# Mutating a minibinder against a winged helix-turn-helix regulator

The surface covered by the binder was a long, mostly helical stretch of a bacterial winged helix-turn-helix transcriptional regulator, rich in leucines and aromatic rings and bordered by charged side chains.

Target sequence: MSAAAATFAALGEPSRLRIVELLRTGPRAVGDIADALGLRQPQVSKHLRVLGEAGLVRVRPQARRRVYSLEQDAFDDLASWLDSFQRVWETRLDALGALLESGAADLPTDLPTDLPTDLPPSPPAQPGATSPTQET

Starting binder, 93 residues: SLEAKRERQKERLLRSFQKAASVFERYVDRTGDADLAADAVIRLAPNRNAFYDLARLVFDDEDEFYRALKDRADSPAKRFFADAFFRSLRRSR

This is the structural model for those sequences.
Amino acid sequence: MSAAAATFAALGEPSRLRIVELLRTGPRAVGDIADALGLRQPQVSKHLRVLGEAGLVRVRPQARRRVYSLEQDAFDDLASWLDSFQRVWETRLDALGALLESGAADLPTDLPTDLPTDLPPSPPAQPGATSPTQET
Amino acid sequence: SLEAKRERQKERLLRSFQKAASVFERYVDRTGDADLAADAVIRLAPNRNAFYDLARLVFDDEDEFYRALKDRADSPAKRFFADAFFRSLRRSR
């Protein structure tokens, strides 16, 4: 299992996607997230723990509360991974396009195994404060 | 901003699709076999499960993604490819 697969698993659960979308608008405490999404606080806390273990959110103290925010670097690394994924696909498409333009009589009906089939995963950036190191 | 990054990712995904649809159309023009051409082009996509999960992050739902693909399909062949590609993504789940 790659780090990218762990990231996708963390984001594949609908409530965790909703939490991420909410945090795109700014940092929030657990209670505010629970109220905004109509979820119970223990559920939100469990989701935030999974997101934190995947390096996608971080927690900070603010006044008397714990406030969660997105790890921007982790999402930037995900975007870079998507770009690499798309570059492989586009490189393969360009190769097929070149064969079609060349007028080759034999067009592939089956993909050769010598084309790249996967990218190496790019793990999310190592966040400096992924572990909750501060108490609420 | 995160919204700007999300829109850039949408455009990158759709640009890759547009290229695939154009290659598909040329393949059909050469072979006359749309199903063969769709299969050949679709199988060039690496790791389609991960690609599908990322598409779900940048689009609100499957219907938004499907509509975005169809809006960029400016020919009947490209519309055929969009349908074939979307069916392939659903089967990959």
């Amino acid at each position: 299992m790659s780090a990218a697969a762990a990231t996708f698993a963390a984001l594949g659960e609908p409530s965790r996607l909703r939490i991420v979308e909410l945090l795109r608008t700014g940092p929030r405490a657990v209670g505010d997230i629970a109220d905004a999404l109509g979820l119970r606080q223990p559920q939100v806390s469990k989701h935030l723990r999974v997101l934190g273990e995947a390096g996608l959110v971080r927690v900070r103290p603010q006044a008397r509360r714990r406030v969660y925010s997105l790890e921007q670097d982790a999402f930037d690394d995900l975007a870079s991974w998507l770009d690499s994924f798309q570059r492989v696909w586009e490189t393969r498409l360009d190769a097929l396009g070149a064969l079609l333009e060349s007028g080759a009589a034999d067009l592939p009906t089956d993909l050769p195994t010598d084309l790249p089939t996967d990218l190496p995963p790019s793990p999310p950036a190592q966040p400096g404060a992924t572990s909750p190191t501060q108490e609420t | 901003s995160l919204e700007a990054k999300r829109e850039r990712q949408k455009e990158r995904l759709l640009r890759s699709f547009q290229k695939a649809a154009s290659v598909f159309e040329r393949y059909v023009d050469r072979t006359g076999d749309a199903d063969l051409a769709a299969d050949a082009v679709i199988r060039l996509a690496p790791n389609r499960n991960a690609f599908y999960d990322l598409a779900r992050l940048v689009f609100d739902d499957e219907d938004e993604f499907y509509r975005a693909l169809k809006d960029r399909a400016d020919s009947p062949a490209k519309r055929f490819f969009a349908d074939a590609f979307f069916r392939s993504l659903r089967r990959s789940r």

The binder's first helix ran along the target from Asp76 to Leu107. The loop after its second helix lay over target Phe85, Val88 and Trp89, and its third helix covered a patch around target Phe8 and Leu11. Every structure and effect on binding described here came from computation, not experiment.

Each design added one mutation to the incumbent, the best binder up to that point. Mutated residues are the binder's, and the partners they touch are the target's.

## R12E

Arg12, in helix 1, formed a salt bridge with Asp83 and a backbone hydrogen bond to Gln86. In mutant R12E, predicted binding was preserved, and the starting design remained the incumbent. The glutamate kept the backbone bond but put like charges side by side. A new salt bridge from binder Arg15 to target Glu90 may have compensated.

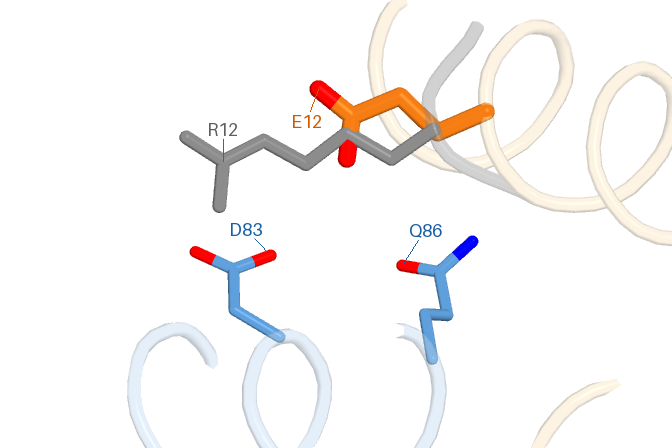
R12E beside target Asp83 and Gln86, with the old side chain gray, the new one orange and target residues blue. Throughout, dashed lines are the polar contacts of just the one model drawn; the description keeps to bonds found in a majority of the models.

## P46G

Pro46, in the loop after helix 2, rested against Phe85, Val88 and Trp89. P46G was predicted to leave the binder less able to bind, and was dropped. The complex could not be modelled reliably, so its contacts were uncertain, but glycine plausibly cost both the ring's packing surface and its restraint on the backbone.

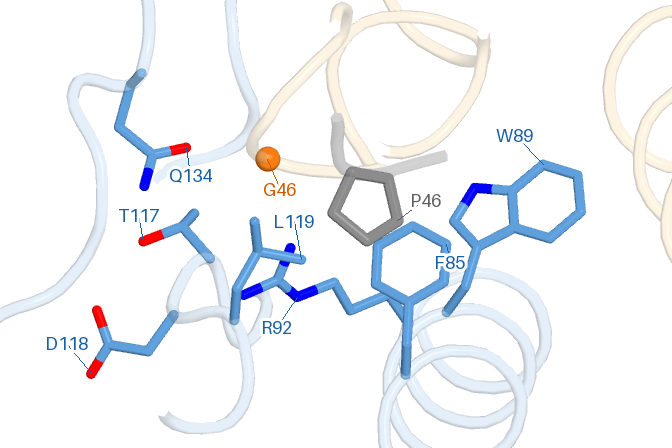
P46G with target Phe85, Trp89 and Arg92.

## L54V

Leu54, in helix 3, sat among Phe8, Leu78, Trp81 and Leu82. When L54V went into the binder, computed affinity held, and the incumbent stayed. Valine lost Leu78 but still reached the other three, apparently enough for this hydrophobic patch.

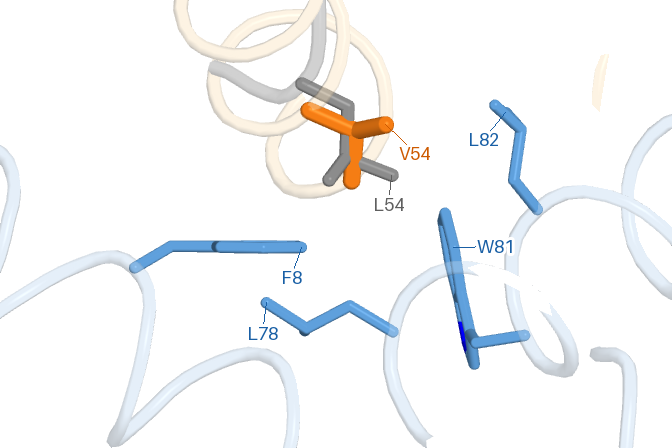
L54V among target Phe8, Leu78, Trp81 and Leu82.

## A45M

Ala45, in the same loop as Pro46, touched Trp89. Between A45M and the incumbent, the predicted advantage went to the variant, which was carried forward. Methionine had the same partner, and its longer, flexible chain probably covered the indole better. Binder Ser16 also gained a hydrogen bond to target Gln86, and binder Leu57 reached target Phe75.

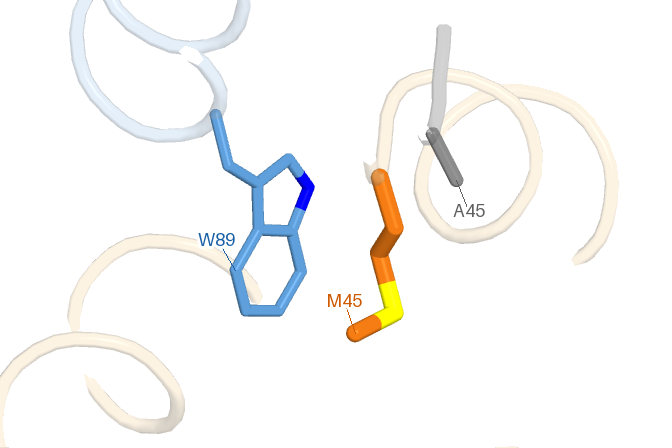
A45M beside target Trp89.

## R30F

Arg30, late in helix 1, hydrogen-bonded to the backbone of Leu100 and Ala104 and lay against Leu100, Gly103 and Leu107. R30F performed on par with the incumbent in the prediction and was not kept. The ring met Leu100 and Leu107, perhaps making up in nonpolar contact what it lost in hydrogen bonds.

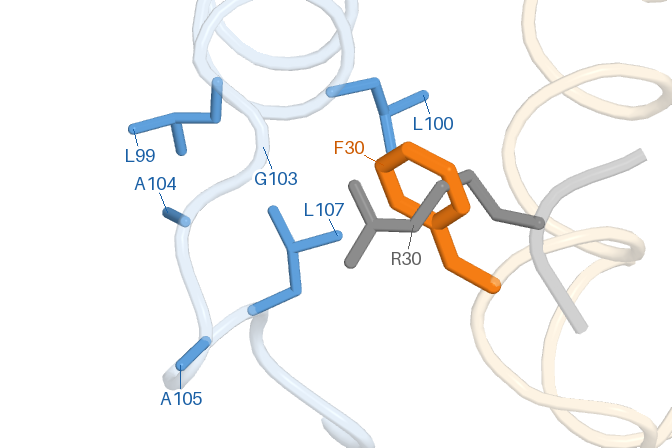
R30F with target Leu100, Gly103, Ala104 and Leu107.

## D53L

Asp53, in helix 3, contacted only Phe8. With D53L in place, the binder was predicted to outperform the incumbent, and replaced it. Leucine kept Phe8 and added Leu11, Leu17 and Leu82. Burying a carboxylate among such residues is costly, so a hydrocarbon side chain likely suited them better.

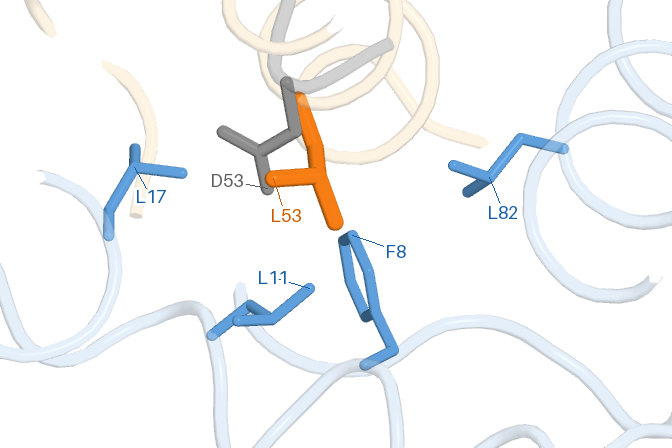
D53L among target Phe8, Leu11, Leu17 and Leu82.

## N47Q

In the incumbent, now carrying A45M and D53L, loop residue Asn47 leaned on Phe85. Mutant N47Q showed unchanged computed binding and was set aside. Glutamine left Phe85 and only grazed Phe8, while binder Phe51 picked up target Phe85, suggesting that little depended on the asparagine's contact.

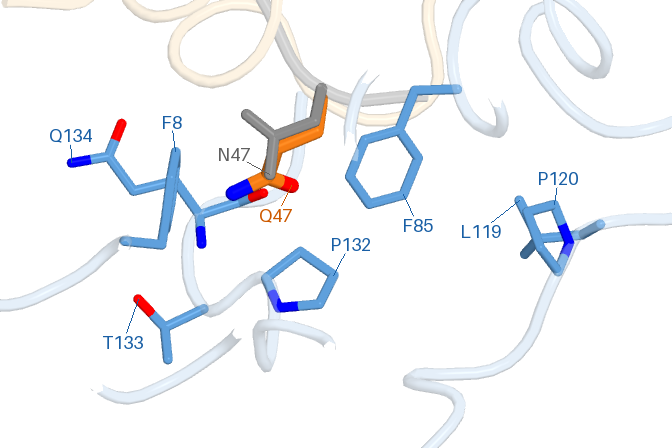
N47Q with target Phe8 and Phe85.

## L44I

Leu44, in helix 2, made a backbone hydrogen bond to Arg92 and nestled against Arg92, Leu93, Leu96 and Leu111. L44I was expected to leave the binder just as able to bind, so leucine stayed. Isoleucine exchanged Leu111 for Pro112 and Leu115 and kept the rest; either branching pattern seemed to fit.

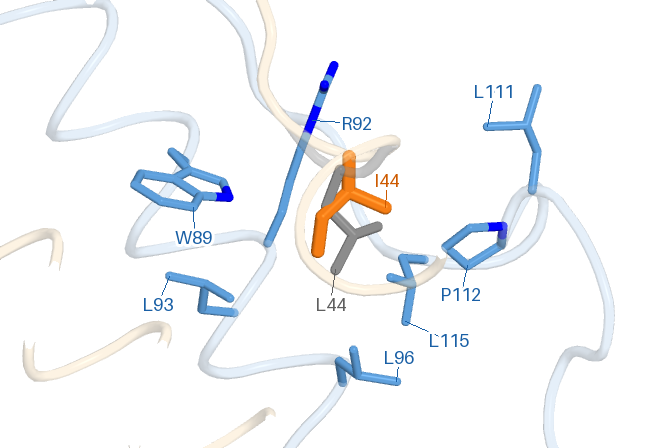
L44I with target Arg92, Leu93, Leu96, Leu111, Pro112 and Leu115.

## P46W

Pro46 still lay over Phe85, Val88 and Trp89. When P46W was introduced, predicted affinity fell sharply, and the design was rejected. Tryptophan touched Phe85 and Leu115 but neither Val88 nor Trp89, and the backbone hydrogen bond from binder Val41 to target Trp89 disappeared. The indole was probably too large for the proline's place.

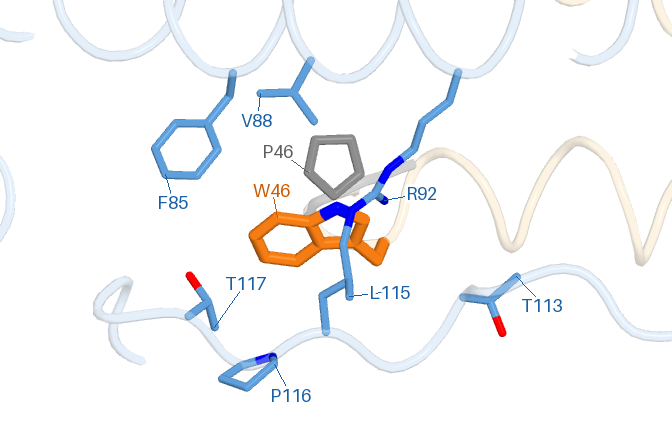
P46W with target Phe85, Val88 and Leu115.

## L53Q

Leu53 contacted Phe8, Leu11, Leu17 and Leu82. Comparing L53Q with the incumbent, the computed advantage lay with the incumbent. Glutamine merely brushed Leu11, Gly12 and Leu17. Since both aspartate and neutral glutamine ranked below leucine, the patch appeared to want nonpolar packing, beyond the simple removal of a charge.

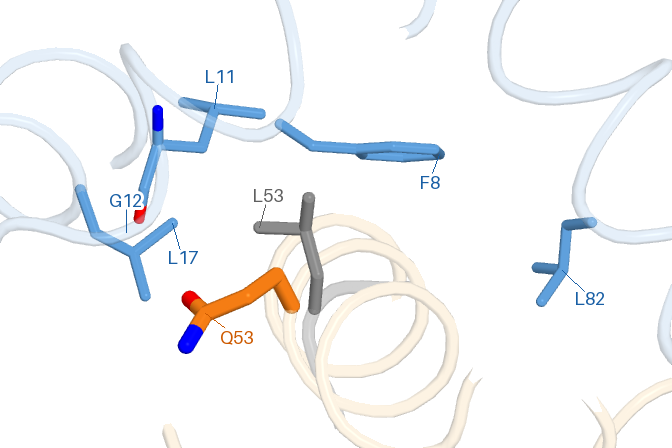
L53Q with target Phe8, Leu11, Gly12, Leu17 and Leu82.

## N49Y

Asn49, in helix 3, touched Phe8. Against the target, N49Y was modelled as performing level with the incumbent, which stood. Tyrosine kept Phe8, reached Gly12 and hydrogen-bonded to the backbone of Leu11. The contacts did not explain why these additions brought no gain.

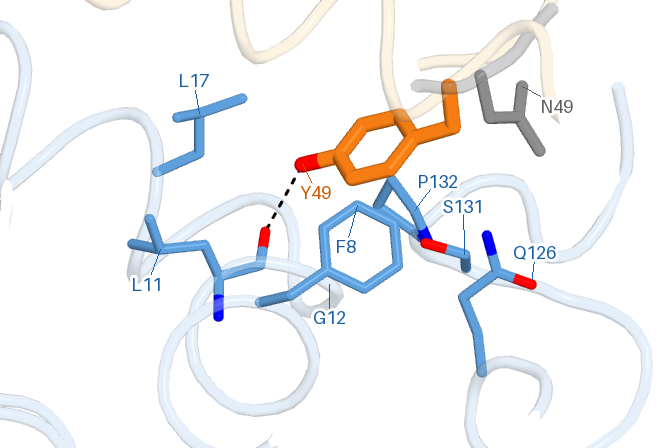
N49Y with target Phe8, Leu11 and Gly12.

## Q9L

Gln9, in helix 1, made only glancing contact with Ala79. With Q9L in place, the binder far outperformed the incumbent in predicted binding and succeeded it. Leucine settled against Ala79 and the pose shifted: binder Leu2 gained target Leu70 and Phe75, and binder Lys5 also reached Phe75. Binder Ser16 lost target Glu90, and binder Val41 its bond to target Trp89. The benefit may have come from reseating the start of the helix as much as from the leucine's own contact.

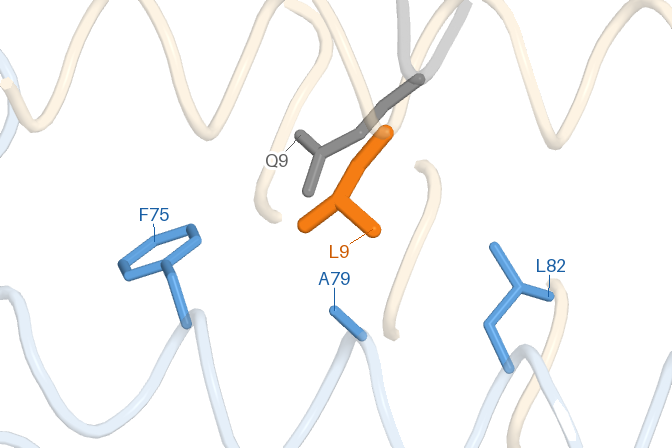
Q9L with target Phe75, Ala79 and Leu82.

## L2Q

Leu2, at the start of helix 1, now lay against Leu70, Gln72 and Phe75. In mutant L2Q, predicted binding was diminished, so leucine was retained. Glutamine kept Phe75 and hydrogen-bonded to the backbone of Glu71, which apparently did not repay the packing lost at Leu70 and Gln72.

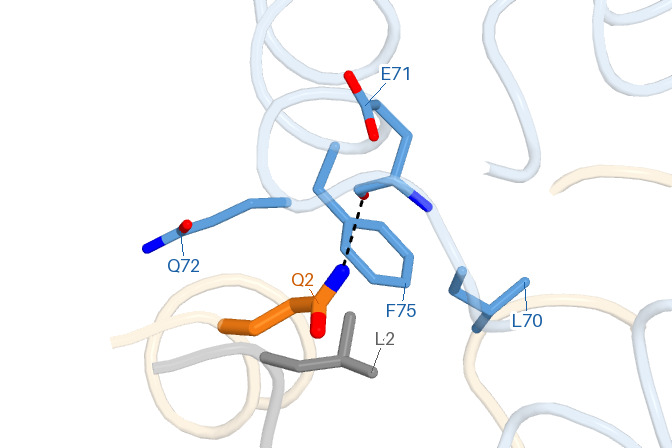
L2Q with target Leu70, Glu71, Gln72 and Phe75.

## P46A

In the shifted pose, Pro46 touched Leu119 as well as Phe85, Val88 and Trp89. P46A was predicted to leave the binder much less able to bind, and was discarded. Alanine lost all four partners and scarcely reached Arg92. Together with glycine and tryptophan, this pointed to a need for proline's particular shape and rigidity.

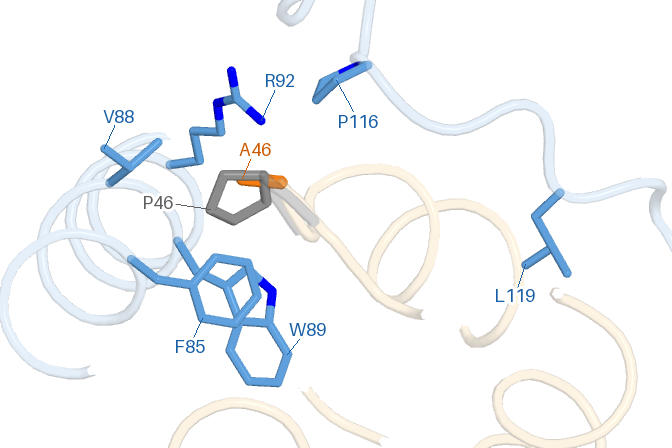
P46A with target Phe85, Val88, Trp89, Arg92 and Leu119.

## R43Q

Arg43, in helix 2, by now only skirted Pro112 and Thr113. When R43Q went in, modelled affinity held and the incumbent was unchanged. Glutamine made similarly faint contact with Leu111, so neither side chain seemed to contribute much along this target loop.

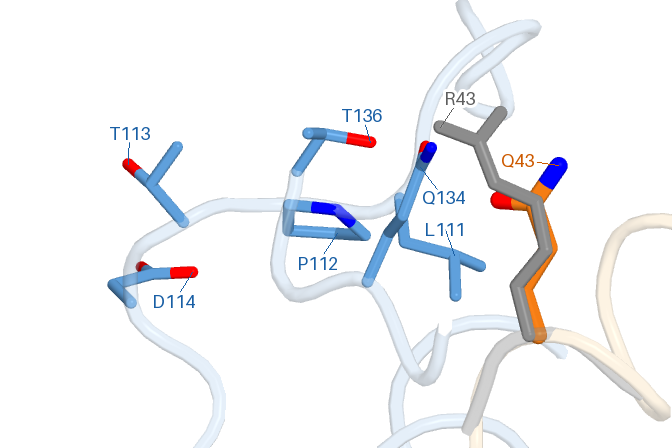
R43Q near target Leu111, Pro112 and Thr113.

## R30E

Arg30 still bonded to the backbone of Leu100 and Ala104 and touched Gly103 and Leu107. R30E against the incumbent was a predicted tie, and arginine stayed. Glutamate simply rested on Leu100. With positive, aromatic and negative side chains all tolerated, those hydrogen bonds were probably worth little.

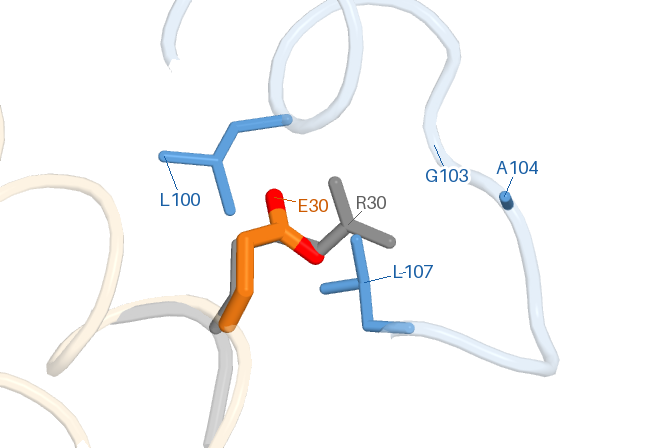
R30E with target Leu100, Gly103, Ala104 and Leu107.

## R26L

Arg26, in helix 1, lay along Gly97 and Glu101, hydrogen-bonding to the backbone of the first and forming a salt bridge with the second. R26L was computed to perform on par with the incumbent and was not adopted. Leucine touched Leu100 and Glu101, perhaps an even trade of polar bonds for packing.

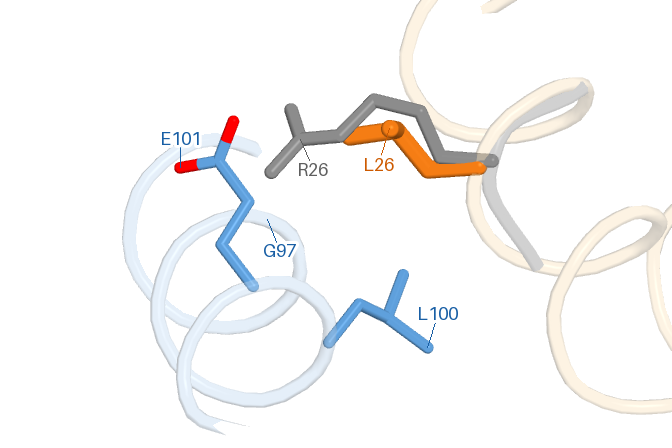
R26L with target Gly97, Leu100 and Glu101.

## M45W

Met45 lay against Phe85 and Trp89. With M45W in place, the binder was predicted to underperform the incumbent by a wide margin, and methionine was kept. Tryptophan touched the same two rings, but binder Pro46 lost target Val88, the binder's own Phe85 lost target Trp89, and binder Tyr27 lost its hydrogen bond to target Pro108. A rigid indole may have crowded a space to which methionine could adapt.

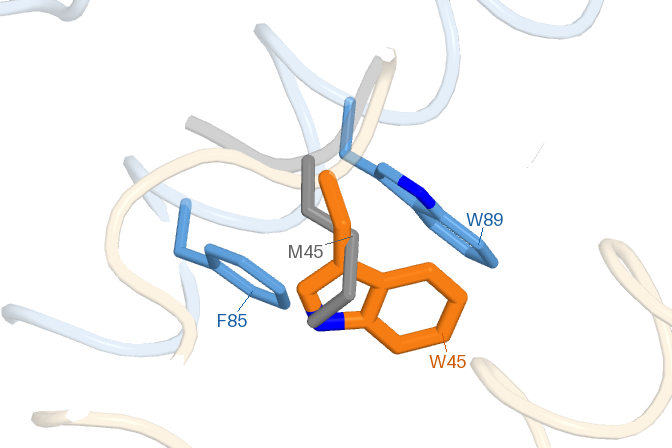
M45W beside target Phe85 and Trp89.

## The final design and what the target wants

The best design of the series combined Q9L, A45M and D53L, and ranked far above the start in predicted binding, with a confidently modelled interface.

Final sequence: SLEAKRERLKERLLRSFQKAASVFERYVDRTGDADLAADAVIRLMPNRNAFYLLARLVFDDEDEFYRALKDRADSPAKRFFADAFFRSLRRSR

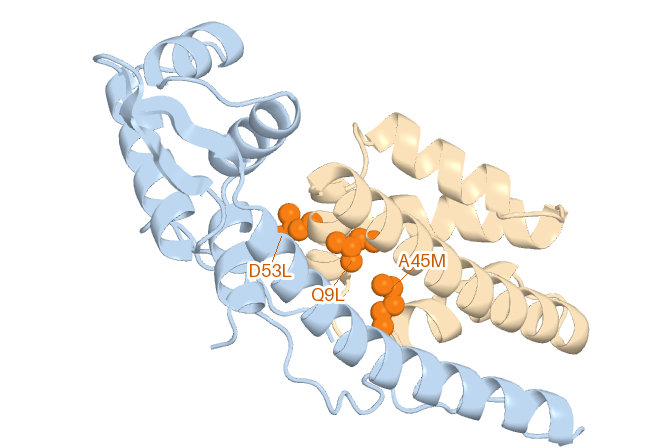
The final complex, with the target pale blue, the binder pale orange and the Q9L, A45M and D53L side chains as orange spheres.

The predictions favored well-fitted nonpolar side chains in three places. Over target Phe85, Val88 and Trp89, they preferred proline at binder position 46 and a flexible methionine at 45. Against target Phe8 and Leu11, they preferred leucine at 53, with either leucine or valine alongside at 54. Along target Leu70, Phe75 and Ala79, they preferred leucines at 2 and 9.

The binder's arginines at 12, 26, 30 and 43 and asparagines at 47 and 49 tolerated the replacements tried, so salt bridges and hydrogen bonds there were a poor guide to rank. By these predictions, the things to avoid were polar side chains at 2, 9 and 53, tryptophan at 45, and giving up the proline at 46.